Biochemist: The target is a tail protein from a viral metagenome.

Target sequence: MATLKAANVTKYDAGGSGDNIVADGFIKTVEKVWIDSYAITAAIPSSSSLLIGRVPANKKITDIVVYMPVISAAGTATTVYCGTGATTSTSQYFGILQNEAGVAAQTNTFDGGTTATIRLAANDTNKMQALGSDTGIYITISPATTITGGTIRSIVKYT

Starting minibinder: SYIPTKDDYEFMRLVEREVFMQYESEEDLRDLFYYLEYLGKNSDDPFFRAFFFYNVDYLRGLGYEFETSLHQ

This is the structural model for those sequences.
Amino acid sequence: MATLKAANVTKYDAGGSGDNIVADGFIKTVEKVWIDSYAITAAIPSSSSLLIGRVPANKKITDIVVYMPVISAAGTATTVYCGTGATTSTSQYFGILQNEAGVAAQTNTFDGGTTATIRLAANDTNKMQALGSDTGIYITISPATTITGGTIRSIVKYT
Amino acid sequence: SYIPTKDDYEFMRLVEREVFMQYESEEDLRDLFYYLEYLGKNSDDPFFRAFFFYNVDYLRGLGYEFETSLHQ
């Protein structure tokens, strides 16, 4: 089990002064976004969490969309949980990201041997609820990955 | 120099659909443009520089040309 950080989160956390990757809060008529990436340079252990964005206190998540590269052998049923932390009690706050491609309805798994676009379930009940504090947005991947060289890319939308 | 992969272009199109198509005003598009410029200048992932120029071209096709100091 590992906790990993996407590239722009890493830069944001390291650079205290002058480095603001989060969109300016002056965008008053549209959702704000955090766009990020994680290059897979080593196999990711099962149930490892990836921090894909940071959201200021009192904001509401409206959507989370993740583009998954090929991460495993073809036919590997893969689940990606989304939440507010890397622990058992926090990693599933937004449930399971649903595969939108190749299916008539959202599904809880996708083939880790394919690229996939996954997103918050349409019926998720925790989106649009204010997050009480500055909040990290995490995805948690199961099972362990076996293919390197791809990049996970993500969009966190909040208001 | 970074050369976007097939997956990168798929993500660029995803961002176009999920983000750019939701913005309706020039002011909102300008704010997004400068966020992407900031990422292109400051991210450790070289993808974001290529991504910025992809979106410069996208915005030009819509009739928008915002000022930038970042060059290919």

Structural biologist: The structures and binding effects here are computed predictions, presumably sensible estimates, and none is a measurement.

Biochemist: The first step swaps binder Glu18 to Leu, Leu32 to Ile and Tyr38 to Leu. What happens?

Structural biologist: Glu18 forms salt bridges with target Arg119 and Lys157, Leu32 grazes target Val33, and Tyr38 lies against target Asp19 and Asn20. Predicted affinity is far lower, and the binder cannot be placed reliably. Losing the salt bridges may contribute, but the swaps are not separated.

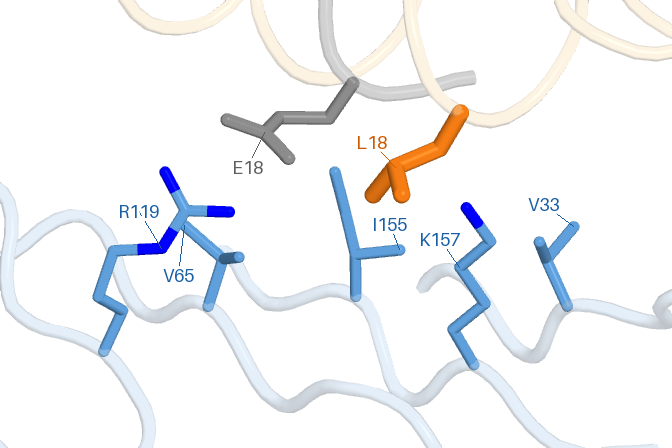
Binder Glu18 to Leu, with the old side chain gray, the new one orange, and target residues including Arg119 and Lys157 blue. Each close-up shows one of several predicted models, with close polar atoms joined by dashes; the description keeps to bonds found in a majority of the models.

Biochemist: From the starting design again, what about Val19 to Ile with Leu29 to Tyr?

Structural biologist: Val19, in the first helix, touches target Val33, while Leu29 has no lasting contact. Predicted affinity is higher, so this becomes the template, the design that further swaps build on. Ile19 also reaches target Ile35, Tyr29 stays unengaged, and binder Leu32 meets target Phe26. Extra nonpolar contact may help, though either swap could be responsible.

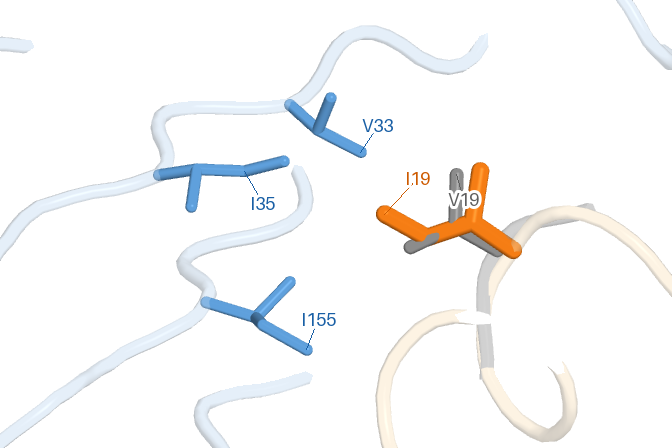
Binder Val19 to Ile beside target Val33, Ile35 and Ile155.

Biochemist: And Glu18 to Gly with Phe48 to Glu?

Structural biologist: Glu18 holds its salt bridges, and Phe48, in the third helix, nestles among target Asn8, Ile35, Asp36 and Ser37. This pair gives much lower predicted affinity, with no dependable binding geometry. Plausibly glycine forfeits the charge pairing, while glutamate fits poorly beside a nonpolar side chain and another acid.

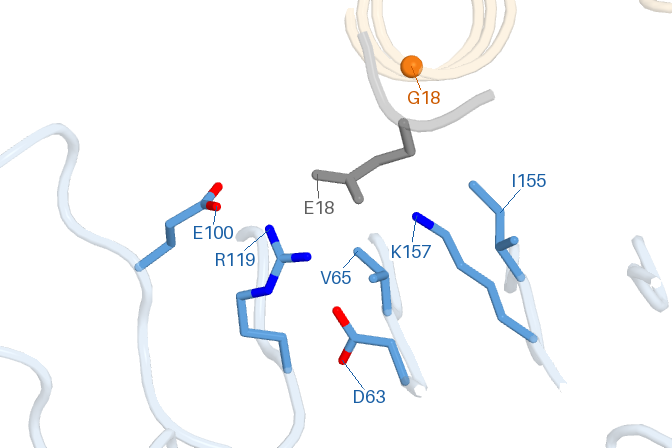
Binder Glu18 to Gly, overlaid on the template's pose, near target Arg119 and Lys157.

Biochemist: How do Tyr2 to Glu and Glu27 to Met fare?

Structural biologist: Tyr2 only brushes target Arg153, and Glu27 has no regular partner on the target. Predicted affinity is far lower. Neither new residue engages the target, while binder Leu32 loses target Phe26 and binder Phe48 loses target Asn8. These contacts don't explain so large a drop.

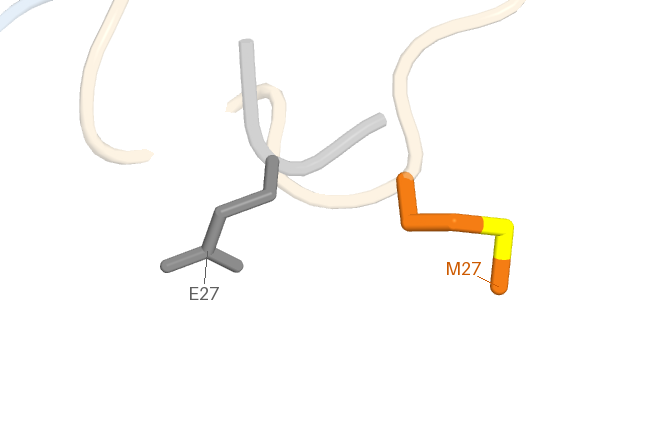
Binder Glu27 to Met, with no target residue near enough to draw.

Biochemist: What comes of Asp8 to Lys with Phe51 to Tyr?

Structural biologist: Asp8, in the first helix, forms a salt bridge with target Arg153, and Phe51 rests on target Ile35. The result is much lower predicted affinity and an uncertain pose. Lysine would probably repel the arginine, although the added hydroxyl at 51 could also cost something.

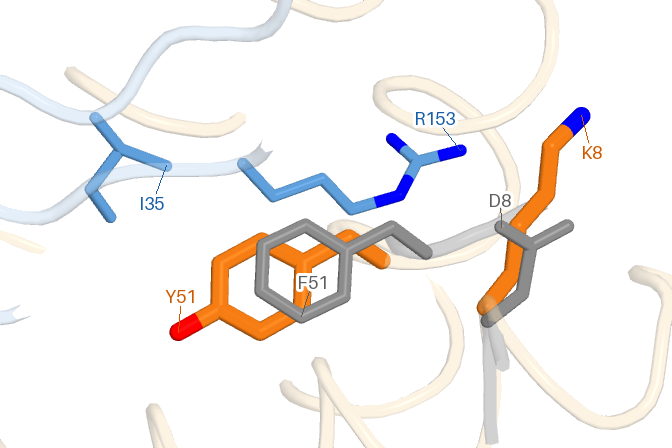
Binder Asp8 to Lys and Phe51 to Tyr, with target Ile35 and Arg153.

Biochemist: Suppose the swaps are Glu18 to Phe, Tyr34 to His and Phe51 to Tyr?

Structural biologist: Glu18 pairs with target Arg119 and Lys157, Tyr34 makes no consistent contact, and Phe51 touches target Ile35. Predicted affinity is again far lower, and no convincing complex emerges. A phenyl ring cannot form salt bridges, but Tyr51 recurs too, so the cause remains ambiguous.

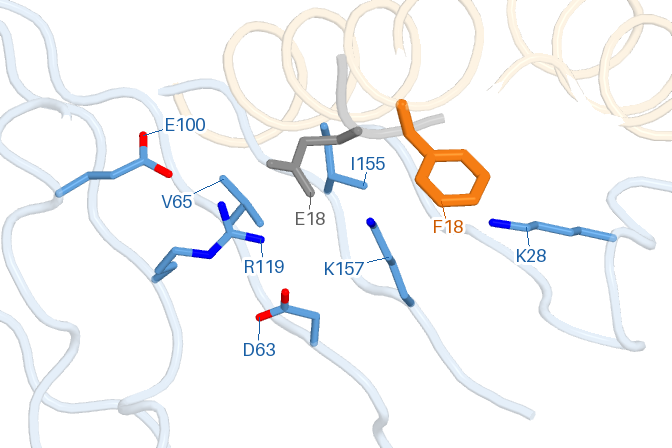
Binder Glu18 to Phe, overlaid on the template's pose, near target Arg119, Ile155 and Lys157.

Biochemist: What about Glu10 to Ser and Asn42 to Gln?

Structural biologist: Glu10 leans on target Tyr67, and Asn42 just reaches target Lys11. Predicted affinity is lower. Both replacements keep those contacts, but binder Asp7 moves its hydrogen bond from target Tyr67 to Thr115. A looser hold on that tyrosine is one possible reason.

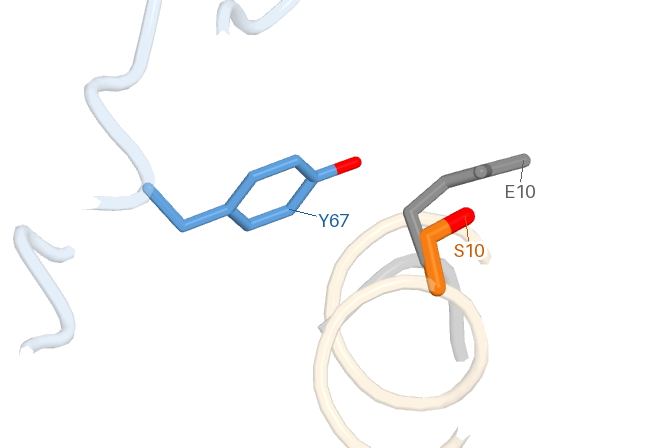
Binder Glu10 to Ser beside target Tyr67.

Biochemist: The next step is Asp8 to Tyr with Tyr23 to Leu. What does it do?

Structural biologist: Asp8 pairs with target Arg153, and Tyr23, in the loop after the first helix, contacts target Phe26. Predicted affinity comes out far lower. Tyr8 hardly reaches the arginine, and Leu23 has no stable contact. Either loss could account for the drop.

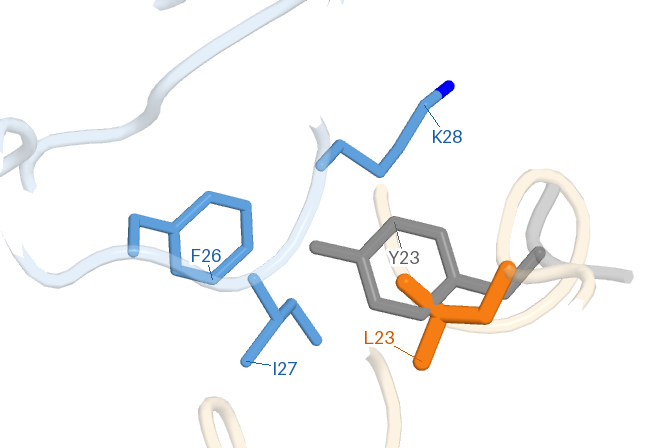
Binder Tyr23 to Leu, with target Phe26, Ile27 and Lys28.

Biochemist: And Ile19 to Val, Asn55 to Ala and Glu67 to Lys?

Structural biologist: Ile19 touches target Val33 and Ile35, while the other two have no persistent contacts. Predicted affinity is higher, making this the new template, with Tyr29 retained. Val19 keeps only target Val33, binder Asp28 regains a contact with target Val30, and Ala55 and Lys67 remain unengaged. The contacts don't explain the gain, but isoleucine at 19 is evidently dispensable.

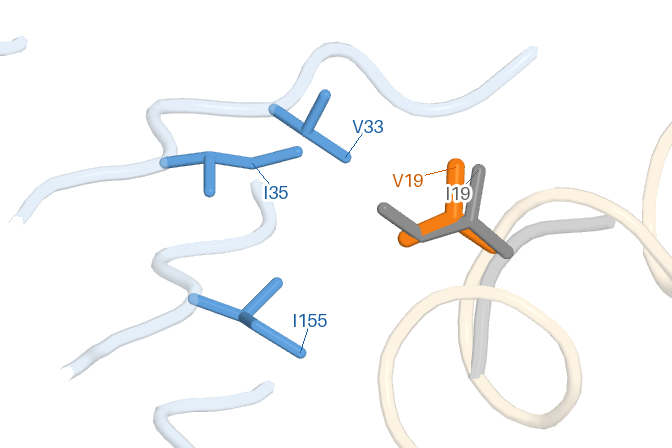
Binder Ile19 to Val beside target Val33, Ile35 and Ile155.

Biochemist: What follows from Val15 to Ile, Leu36 to Ala and Phe47 to Asp?

Structural biologist: Val15 sits against target Ile155, Leu36 skims target Ile35, and Phe47 lies on target Arg153. Predicted affinity is much lower, with no trustworthy pose. Crowding at 15, a cavity at 36 or an acid replacing the ring at 47 could each be involved.

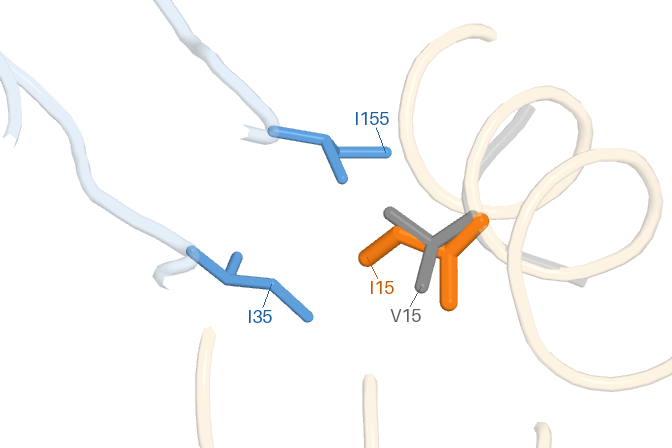
Binder Val15 to Ile near target Ile35 and Ile155.

Biochemist: How about Ala50 to Pro with Phe51 to Leu?

Structural biologist: Both are in the third helix, and neither consistently touches the target in this template. The pair gives higher predicted affinity, and both swaps join the template. Pro50 stays off the target, Leu51 lightly touches target Ile35, and binder Glu18 adds contact with target Val65. Proline is often tolerated near a helix's start, and the binder may settle a little differently, but neither swap can be credited alone.

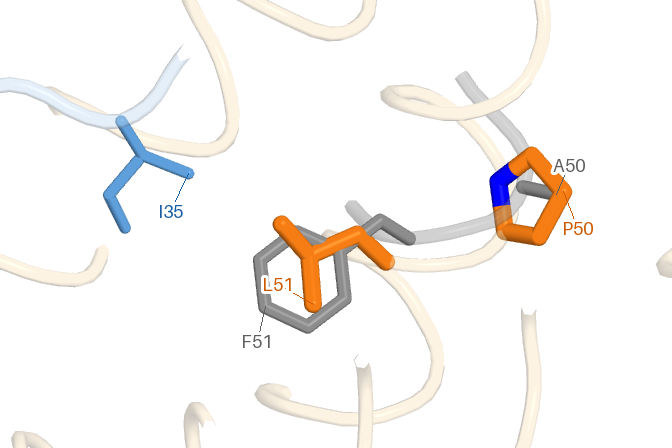
Binder Phe51 to Leu and Ala50 to Pro, with target Ile35.

Biochemist: What happens with Phe11 to Gly and Val19 to Ile?

Structural biologist: Phe11, in the first helix, spreads across target Ile35, Tyr67, Arg153, Ser154 and Ile155, and Val19 touches target Val33. Predicted affinity is far lower. Gly11 only grazes that arginine, and binder Leu14 loses target Tyr67 and Thr117, although Ile19 adds target Ile35 and Ile155. Since an earlier template carries Ile19, the missing ring is the likelier cause.

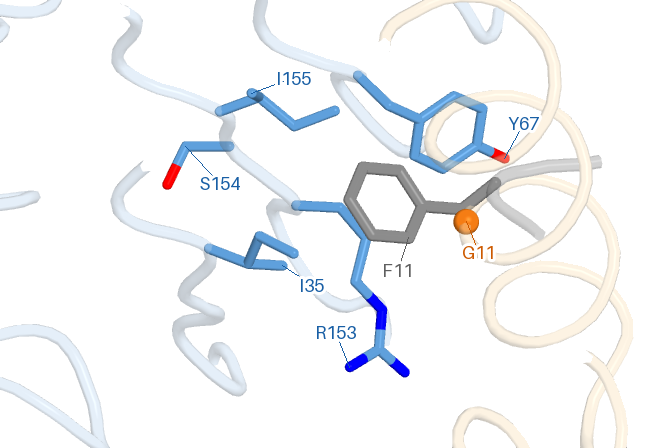
Binder Phe11 to Gly among target Ile35, Tyr67, Arg153, Ser154 and Ile155.

Biochemist: And Asp8 to Ala, Tyr23 to Glu and Glu27 to Arg?

Structural biologist: Asp8 pairs with target Arg153, Tyr23 now hydrogen-bonds to the backbone of target Glu31, and Glu27 is unengaged. Much lower predicted affinity results. Ala8 scarcely meets the arginine, Glu23 and Arg27 find no steady partners, and binder Asp45 loses its own salt bridge to target Arg153. Leaving that arginine without its acids probably contributes.

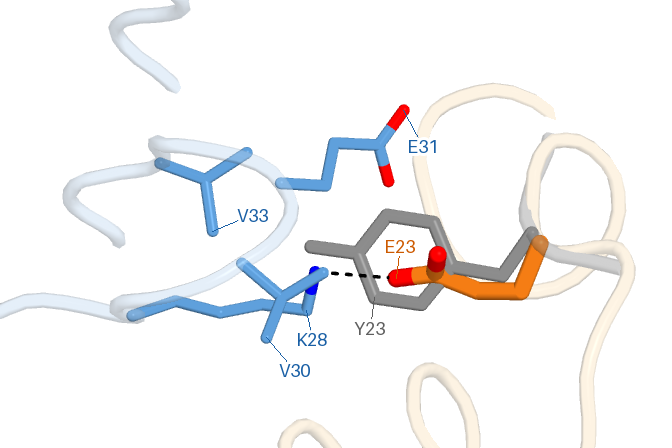
Binder Tyr23 to Glu near target Lys28, Val30, Glu31 and Val33.

Biochemist: What do Glu10 to Tyr and Phe47 to Gln give?

Structural biologist: Glu10 hydrogen-bonds to target Tyr67, and Phe47 covers target Arg153. Predicted affinity is essentially unchanged, so the template stays. Tyr10 touches target Tyr67 and hydrogen-bonds to target Thr117, while Gln47 lies along the arginine and hydrogen-bonds to it. These gains may offset losses, as binder Phe11 and Leu14 leave target Tyr67 and binder Asp45 loses its salt bridge.

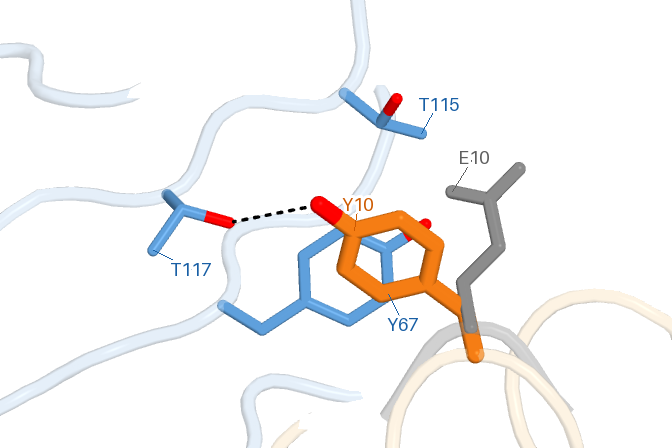
Binder Glu10 to Tyr, with target Tyr67, Thr115 and Thr117.

Biochemist: How do Glu18 to Phe, Tyr23 to Val and Asp31 to Phe compare?

Structural biologist: Glu18 bridges target Arg119 and Lys157, Tyr23 bonds to the backbone of target Glu31, and Asp31 has no lasting contact. Predicted affinity is far lower. The binder shifts, Phe18 merely brushes target Asp63 and Lys157, and neither Val23 nor Phe31 engages. This fits a need for an acid at 18, though no step isolates that position.

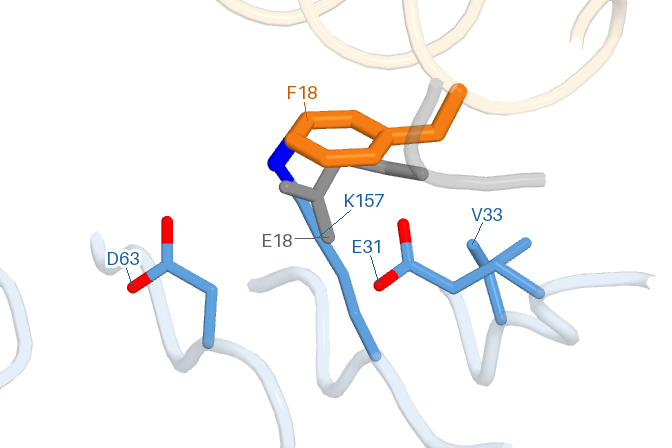
Binder Glu18 to Phe, with the old binder overlaid on the new pose, near target Asp63 and Lys157.

Biochemist: What about Glu10 to Arg, Asp45 to Glu and Phe47 to Tyr?

Structural biologist: Glu10 hydrogen-bonds to target Tyr67, the loop residue Asp45 links target Ser37 and Arg153, and Phe47 rests on that arginine. Here predicted affinity is much lower. Arg10 still touches the tyrosine but lacks the hydrogen bond, Tyr47 stays on the arginine, and Glu45 trades its polar bonds for contact with target Ala7. The longer acid may fit poorly, though the other swaps could matter too.

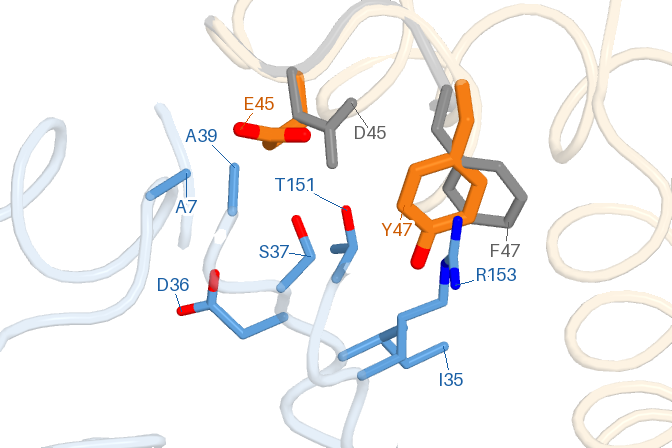
Binder Asp45 to Glu and Phe47 to Tyr, near target Ala7, Ser37 and Arg153.

Biochemist: Which design is best overall?

Structural biologist: The template from step eleven, whose predicted affinity is far higher than the starting design's and whose interface is modelled with confidence. It carries Leu29 to Tyr, Ala50 to Pro, Phe51 to Leu, Asn55 to Ala and Glu67 to Lys.

Final sequence: SYIPTKDDYEFMRLVEREVFMQYESEEDYRDLFYYLEYLGKNSDDPFFRPLFFYAVDYLRGLGYEFKTSLHQ

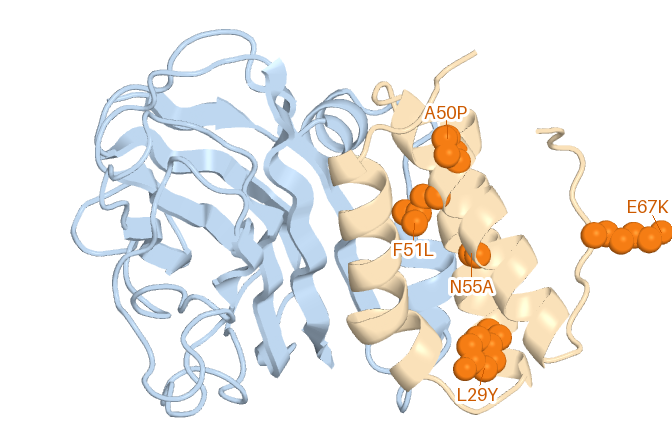
The final complex, with the target pale blue, the binder pale orange and side chains that differ from the start as orange spheres.

Biochemist: So what does this target want from a binder?

Structural biologist: The predictions favor nonpolar side chains over the target's strands, around Val33, Ile35, Val65, Tyr67 and Ile155. The binder supplies the rings of Phe11, Tyr35 and Phe48, plus the aliphatic Leu14, Val15 and Val19, with isoleucine also tolerated at 19. Around that patch they favor acids: binder Glu18 for target Arg119 and Lys157, and binder Asp8 and Asp45 for target Arg153.

Binder positions 10 and 47 allow some variation, accepting tyrosine and glutamine together. The predictions argue against removing the ring at 11, putting acids at 47 or 48, or replacing the acids at 8, 18 and 45, though all of this rests on combined swaps. The retained swaps make little or no target contact, so the favored approach is to preserve the nonpolar center and its salt bridges while varying the supporting positions, checking each change because even those can lower predicted affinity.